Designing a nanobody against a lipocalin-like protein

The target is a lipocalin-like domain-containing protein from Flavobacteriales.

Target sequence: MLRNTTWKTPITLAAVALLAMGCNKYDDGPGISLIPRTERVANTWVIDKATANGQDISSAYDQYVLTLTSGGSATLEADYTLFGVVISNSTSGTWSFANDQEELVLDFSDDQADGTYQILRLTSTELWLRKVGEDLELRLNEQ

Starting nanobody, numbered sequentially along the chain: EVQLVESGGGVVQPGGSLRLSCVASRIISGLLIMAWYRQTPGNQRDWLATIYPGDVTTYADSVKGRFTVSRDNAKNTVYLQMNSLRPEDTALYYCRDLTGRYWGQGTLVTVSS

Predicted starting complex, target first:
Amino acid sequence: MLRNTTWKTPITLAAVALLAMGCNKYDDGPGISLIPRTERVANTWVIDKATANGQDISSAYDQYVLTLTSGGSATLEADYTLFGVVISNSTSGTWSFANDQEELVLDFSDDQADGTYQILRLTSTELWLRKVGEDLELRLNEQ
Amino acid sequence: EVQLVESGGGVVQPGGSLRLSCVASRIISGLLIMAWYRQTPGNQRDWLATIYPGDVTTYADSVKGRFTVSRDNAKNTVYLQMNSLRPEDTALYYCRDLTGRYWGQGTLVTVSS
């Protein structure tokens, strides 16, 4: 059962008529998103672009796969090949909202990915993050 | 398995300098992303600096211009050069490997007159 927009649209459309009365913050460009933010965050995400100090560092993240569930669980997987040796990492943790759902908190029990991220854009297929307190921006796409 | 060992901490007067080292043992040379943190008693660890592939570096505002991160891939070592030290820089300093959830044991820096 993979996420797809068709199955969520009917439910979201019915719910969003109530949400469109000004109770929700919008990160998705023009118009009001009808899909709850939790459902949009719950996805498997891969890097599209990463920058630090204005410089492209996407290659540092091109093997990262971030899986977020609607229940608040998170999994981060990364595989690297250095000098012909595969180095594999997988870690599990949690995610949650902060600051009125404008921020995403990741907690992998002392992983460098841990921290609070300002949500710059959130659609059903895009998640753009800026790490709070650091000059790191991640643009993630649905896998 | 990866171990990280920080060193170079000590007691220094305000305005002084220290160079911290973080040596990674038993890991493949060419660490991808490394970072430095510090911690004072009763507080969470604060991020200070990160070094990415291609030696792209980022710094927390509190240390930008005073601290410099660098690395020597041949030695599996990351450095933190700390200049113009202030009493508020007193802390336990840690390095971290982005890909392996590893913290070092920390090295203590004390800045006092």

Nothing here is measured: every structure and every effect on binding is a model's prediction.

Would the L98E+G100K variant outcompete the starting design for the target? Yes, the prediction is that it would. In the binder's CDR3, Glu98 rests against target Gln112 as leucine did, plausibly a better polar match. Lys100 reaches target Tyr80, whereas glycine only grazed Asn89. Binder Tyr52 and Thr58 also gain hydrogen bonds to target Glu134. Both mutations are kept, and this variant becomes the reference, the best design so far.

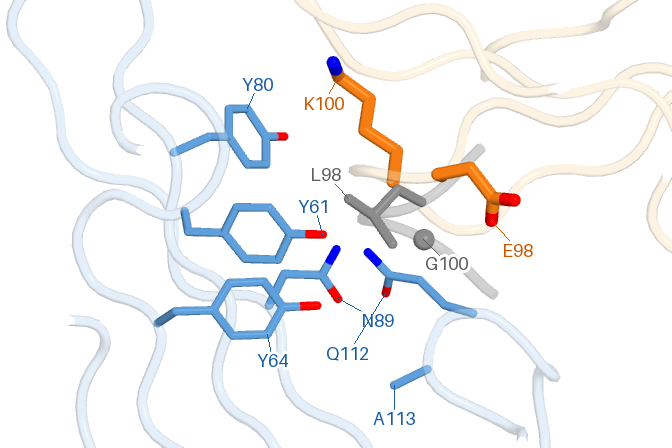
L98E+G100K near target Tyr80, Asn89 and Gln112, with old side chains gray, new ones orange and target residues blue. Dashes in these pictures mark polar contacts in a single prediction; only those that persist from model to model count as bonds in the text.

How should I28T+T57Q be ranked against the reference in binding the target? Far above it, by prediction. In CDR1, neither isoleucine nor threonine at 28 holds a steady contact at this stage. In CDR2, Gln57 makes a backbone hydrogen bond to target Asn53, which threonine only brushed, and framework Trp103 gains one to target Asp110. These modest changes do not fully explain so large a gain. Both mutations enter the reference.

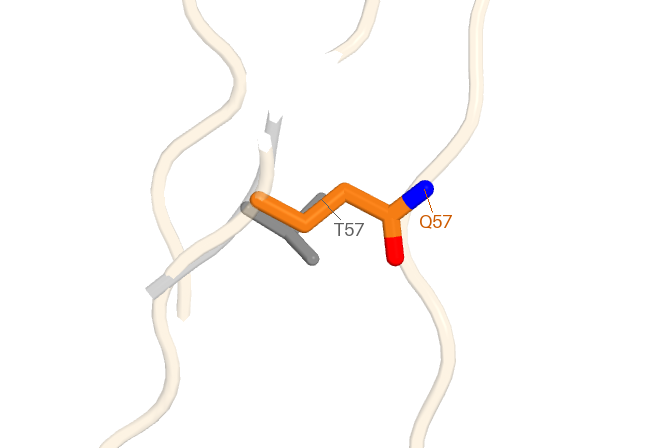
T57Q, with no target residue close enough to be drawn.

Would you expect P53F+Q57T to loosen this binder's hold on the target? Yes, the predicted hold loosens greatly. CDR2 Pro53 lay against target Ala60 and Gln57 bonded to target Asn53, but the variant has no reliable placement. Earlier designs bound in the model with Thr57, so suspicion falls on exchanging a compact, rigid proline for a bulky ring, though this is untested alone.

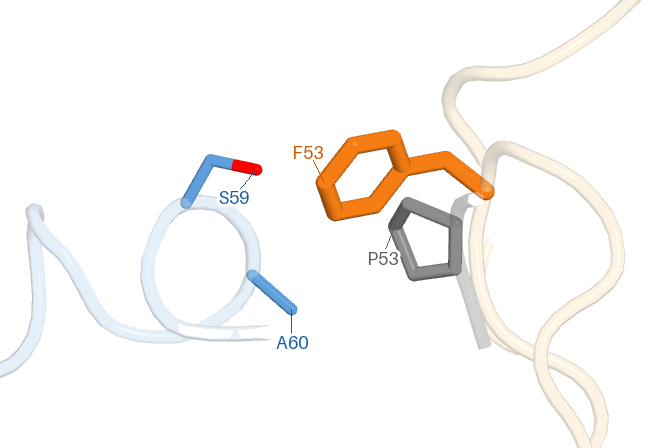
P53F beside target Ser59 and Ala60.

Would L31R+R96G outcompete the reference? No, it is predicted to lose badly. CDR1 Leu31 sat against target Ser59, while arginine only skims Ser59, Asp62 and Thr81. In CDR3, glycine cannot replace Arg96's hydrogen bond to the backbone of target Asp110. The binder shifts, and its Tyr52 loses target Tyr61 and Gln112. Either mutation could be responsible.

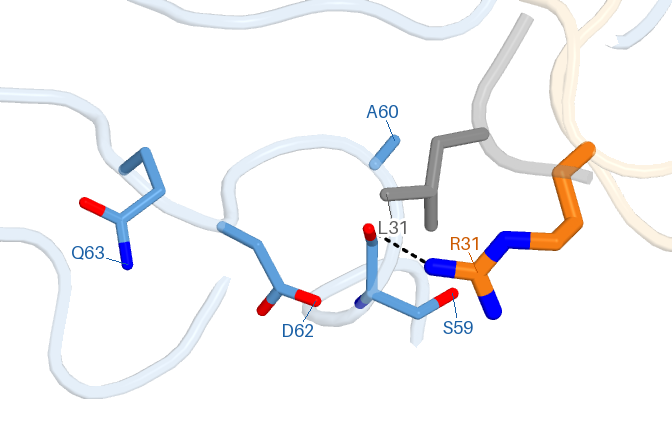
L31R near target Ser59, Ala60, Asp62 and Gln63.

Where should I33Y+Y102E rank in predicted binding? Far below the reference. CDR1 Ile33 nestled against target Ala60 and Tyr61; tyrosine keeps Ala60 but trades the packing on Tyr61 for a hydrogen bond. CDR3 Glu102 loses tyrosine's faint contact with target Tyr80, and binder Trp103 loses its bond to target Asp110. Perhaps the helical patch around target Ala60 prefers a compact, nonpolar partner.

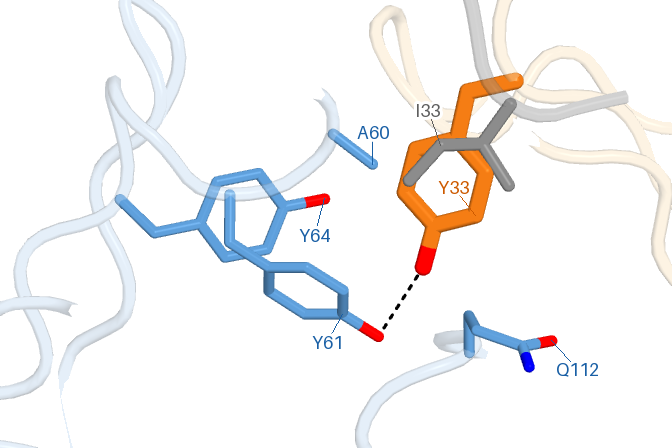
I33Y among target Ala60, Tyr61, Tyr64 and Gln112.

Would you expect L31M+E98D to loosen the hold? Yes, in the model it loosens sharply. Binder Met31 gives up leucine's contact with target Ser59. The shorter Asp98 still meets target Gln112 and adds a backbone hydrogen bond to Tyr64. Yet binder Tyr52 loses target Tyr61 and Gln112, and Arg96 loses target Asp110, suggesting that even conservative swaps can unsettle neighboring anchors.

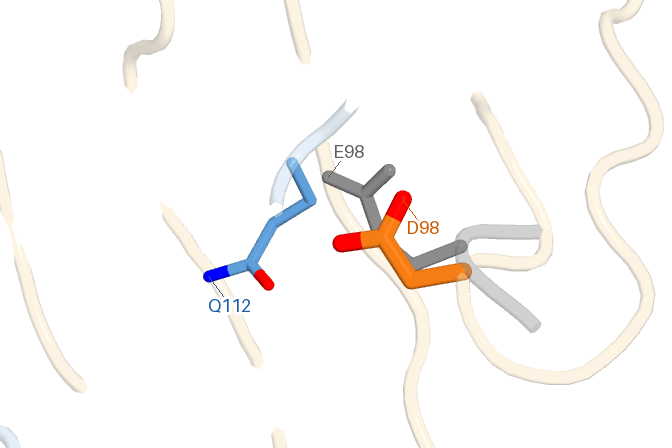
E98D beside target Gln112.

Would R26I+R101S outcompete the reference? No, it is expected to fall far behind. CDR1 Ile26 loses arginine's light touch on target Leu82 and Phe83. CDR3 Arg101 had more to lose: a salt bridge with target Asp111, a hydrogen bond to Asn89 and packing on Thr91. Short, neutral serine contacts target Asp110 and Gln112 instead, probably poor compensation for the charge pair.

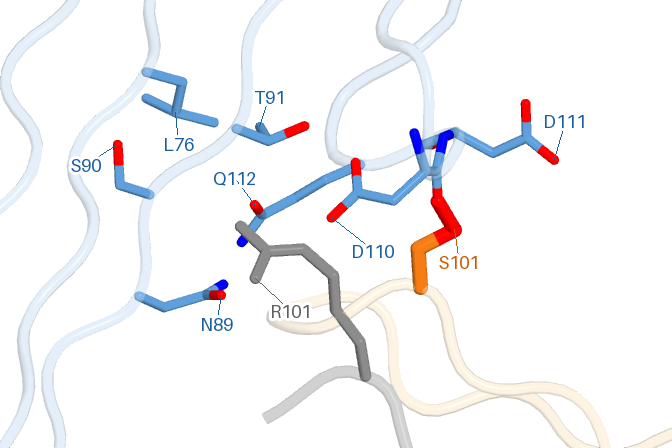
R101S near target Asn89, Thr91, Asp110, Asp111 and Gln112.

How should I27T+G30D be ranked? Above the reference, the prediction says. Neither CDR1 position had a steady contact before. Now Thr27 just grazes target Leu82 and Phe83, and Asp30 still has no steady partner. The contacts do not explain the gain, although polar side chains may suit this loop's exposed positions. Both mutations are carried into the reference.

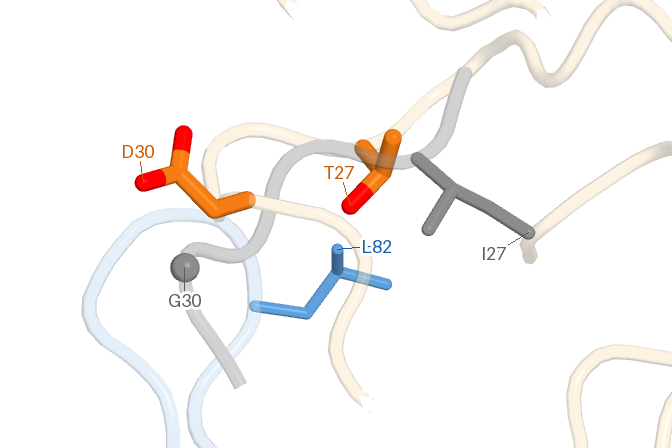
I27T+G30D near target Leu82.

Would you expect E98P+R101Q to loosen the hold? Yes, the computed hold is much weaker. Binder Pro98 loses glutamate's contact with target Gln112. Gln101 keeps target Thr91, meets Asp110 and bonds to the backbone of Ser90, but loses the Asn89 bond and the Asp111 salt bridge. A neutral amide seems an inadequate substitute for arginine, though proline may also distort the loop.

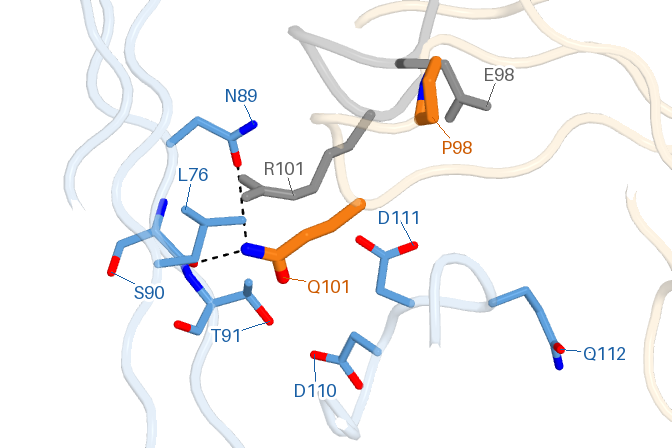
E98P+R101Q near target Ser90, Thr91, Asp111 and Gln112.

Would E98K+K100G outcompete the reference? No, it is predicted to lose by a wide margin. With its charge reversed, binder residue 98 leaves target Gln112 for Tyr64. Returning residue 100 to glycine removes lysine's contact with target Tyr80. The binder settles differently, and its Thr28 loses a contact with target Phe83 that the reference now makes. Charge and side-chain loss cannot be separated here.

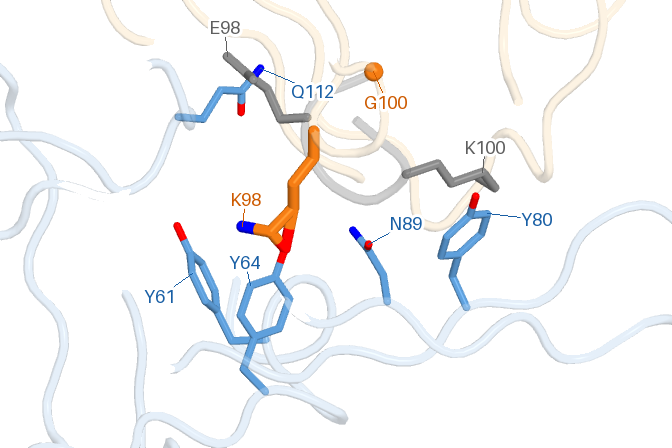
E98K+K100G near target Tyr64, Tyr80 and Gln112.

Where should L32F+R101W rank in predicted binding? Far below the reference. CDR1 Phe32 loses leucine's slight contact with target Gln63. Binder Trp101 spreads across target Leu76, Ala78, Asn89, Ser90 and Thr91, but forms neither arginine's salt bridge to Asp111 nor its bond to Asn89. As with serine and glutamine, losing the positive charge is a plausible cost, which broader packing apparently does not repay.

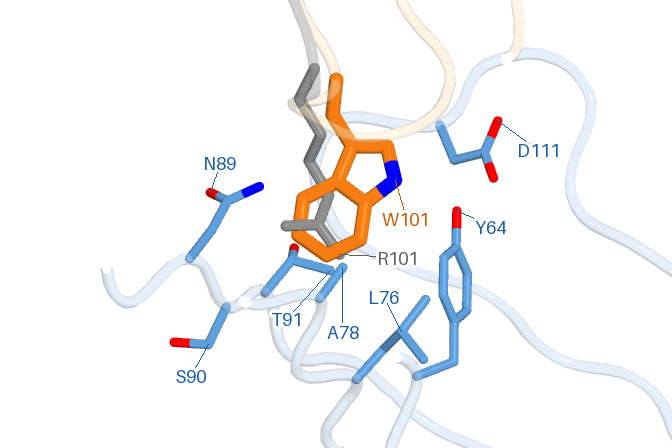
R101W among target Leu76, Ala78, Asn89, Thr91 and Asp111.

Would you expect Y52N+Y59R to loosen the hold? Yes, drastically, according to the model. In CDR2, Tyr52 lay against target Ala52, Ile57 and Tyr61 while hydrogen bonding to Gln112 and Glu134, whereas Tyr59 had no steady contact. The variant cannot be placed with confidence. Asparagine is probably too short to span that site, though Arg59 may contribute.

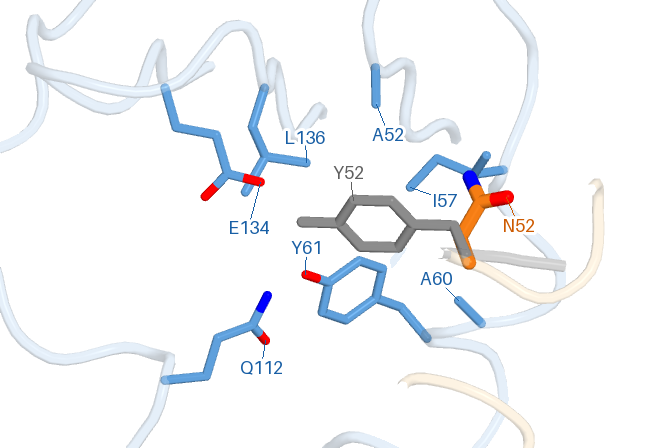
Y52N, overlaid on the reference's pose, near target Ala52, Ile57, Tyr61, Gln112 and Glu134.

Would T28V+R96Y outcompete the reference? No, it is expected to lose. Binder Thr28 touched target Phe83 and bonded to its backbone; valine, similar in size but lacking a hydroxyl, does neither. Binder Tyr96 leans on target Gln112 in place of arginine's bond to the Asp110 backbone, and Arg101's salt bridge disappears too. The lost polar links are the likely cost.

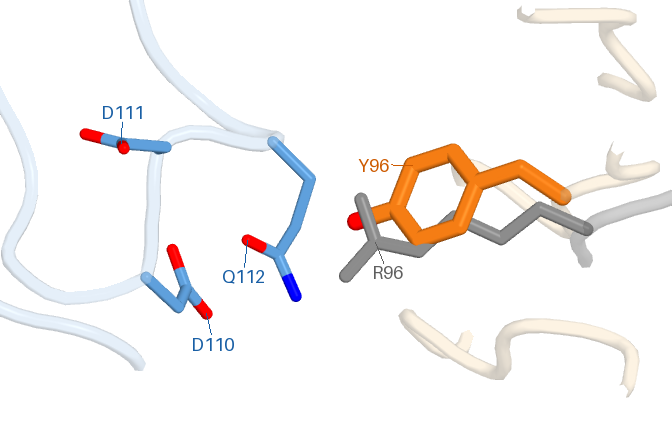
R96Y near target Asp110, Asp111 and Gln112.

How should S29T+Y52T be ranked? Far below the reference in predicted binding. CDR1 Ser29 only brushed target Thr81, while binder Tyr52 combined packing with two hydrogen bonds, and the variant has no dependable placement. Seeing this with both asparagine and threonine at 52, alongside different partner mutations, suggests that the site needs tyrosine's ring and reach.

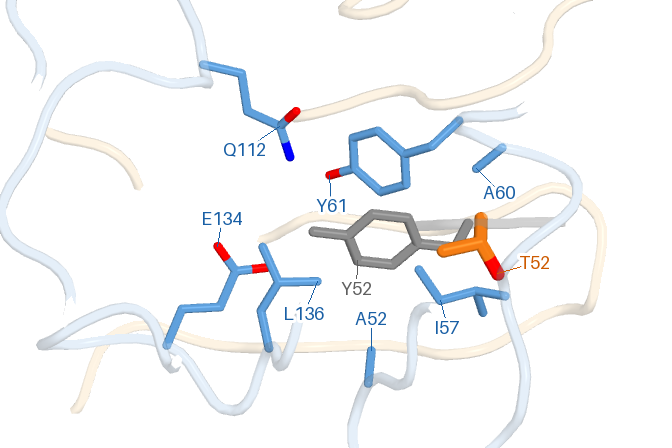
Y52T, overlaid on the reference's pose, near target Ala52, Ile57, Tyr61, Gln112 and Glu134.

Would you expect R26V+K100I to loosen the hold? Yes, it is predicted to loosen. Binder Val26 settles against target Phe83, which arginine only grazed, and Thr27 joins it, but Thr28 loses its bond to that residue's backbone. Binder Ile100 gives up lysine's contact with target Tyr80 and merely skims Asn89. Like glycine, it may lack the necessary reach.

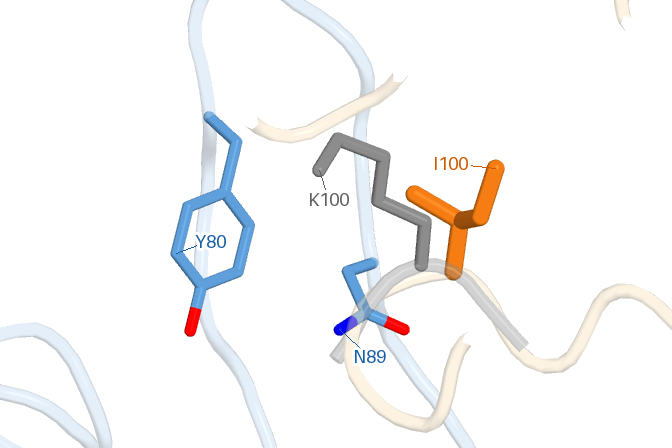
K100I near target Tyr80 and Asn89.

The best design overall carries I27T+I28T+G30D+T57Q+L98E+G100K. Its predicted binding is far better than the starting design's, and its modelled interface is confident.

Final sequence: EVQLVESGGGVVQPGGSLRLSCVASRTTSDLLIMAWYRQTPGNQRDWLATIYPGDVQTYADSVKGRFTVSRDNAKNTVYLQMNSLRPEDTALYYCRDETKRYWGQGTLVTVSS

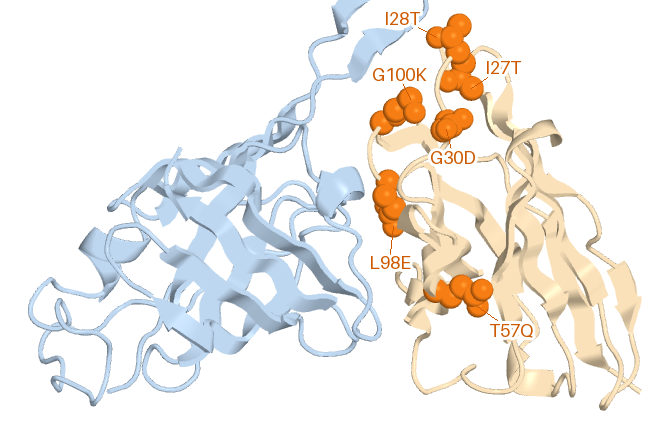
The final complex, with the target pale blue, the binder pale orange and side chains that differ from the start as orange spheres.

What, then, does this target want? Since mutations came in pairs, each preference is an inference. The predictions favor a tyrosine at binder position 52, packing on target Ala52, Ile57 and Tyr61 and bonding to Gln112 and Glu134. Around it, they favor compact nonpolar side chains: binder Ile33 and Pro53 against target Ala60, Leu31 near target Ser59, and Val56 against target Ile57. Binder Gln57 bonds through its backbone to target Asn53, while Trp47 and Thr58 meet target Glu134.

At the target's acidic loop, the predictions favor binder Arg101 for Asp111, Arg96 and Trp103 for Asp110, and Glu98 beside Gln112. They also favor a long lysine at 100 for target Tyr80 and a small hydroxyl side chain at 28 for the backbone of target Phe83. They disfavor shrinking binder Tyr52, placing large rings at 33 or 53, removing either CDR3 arginine, and trading these polar links for extra nonpolar contact.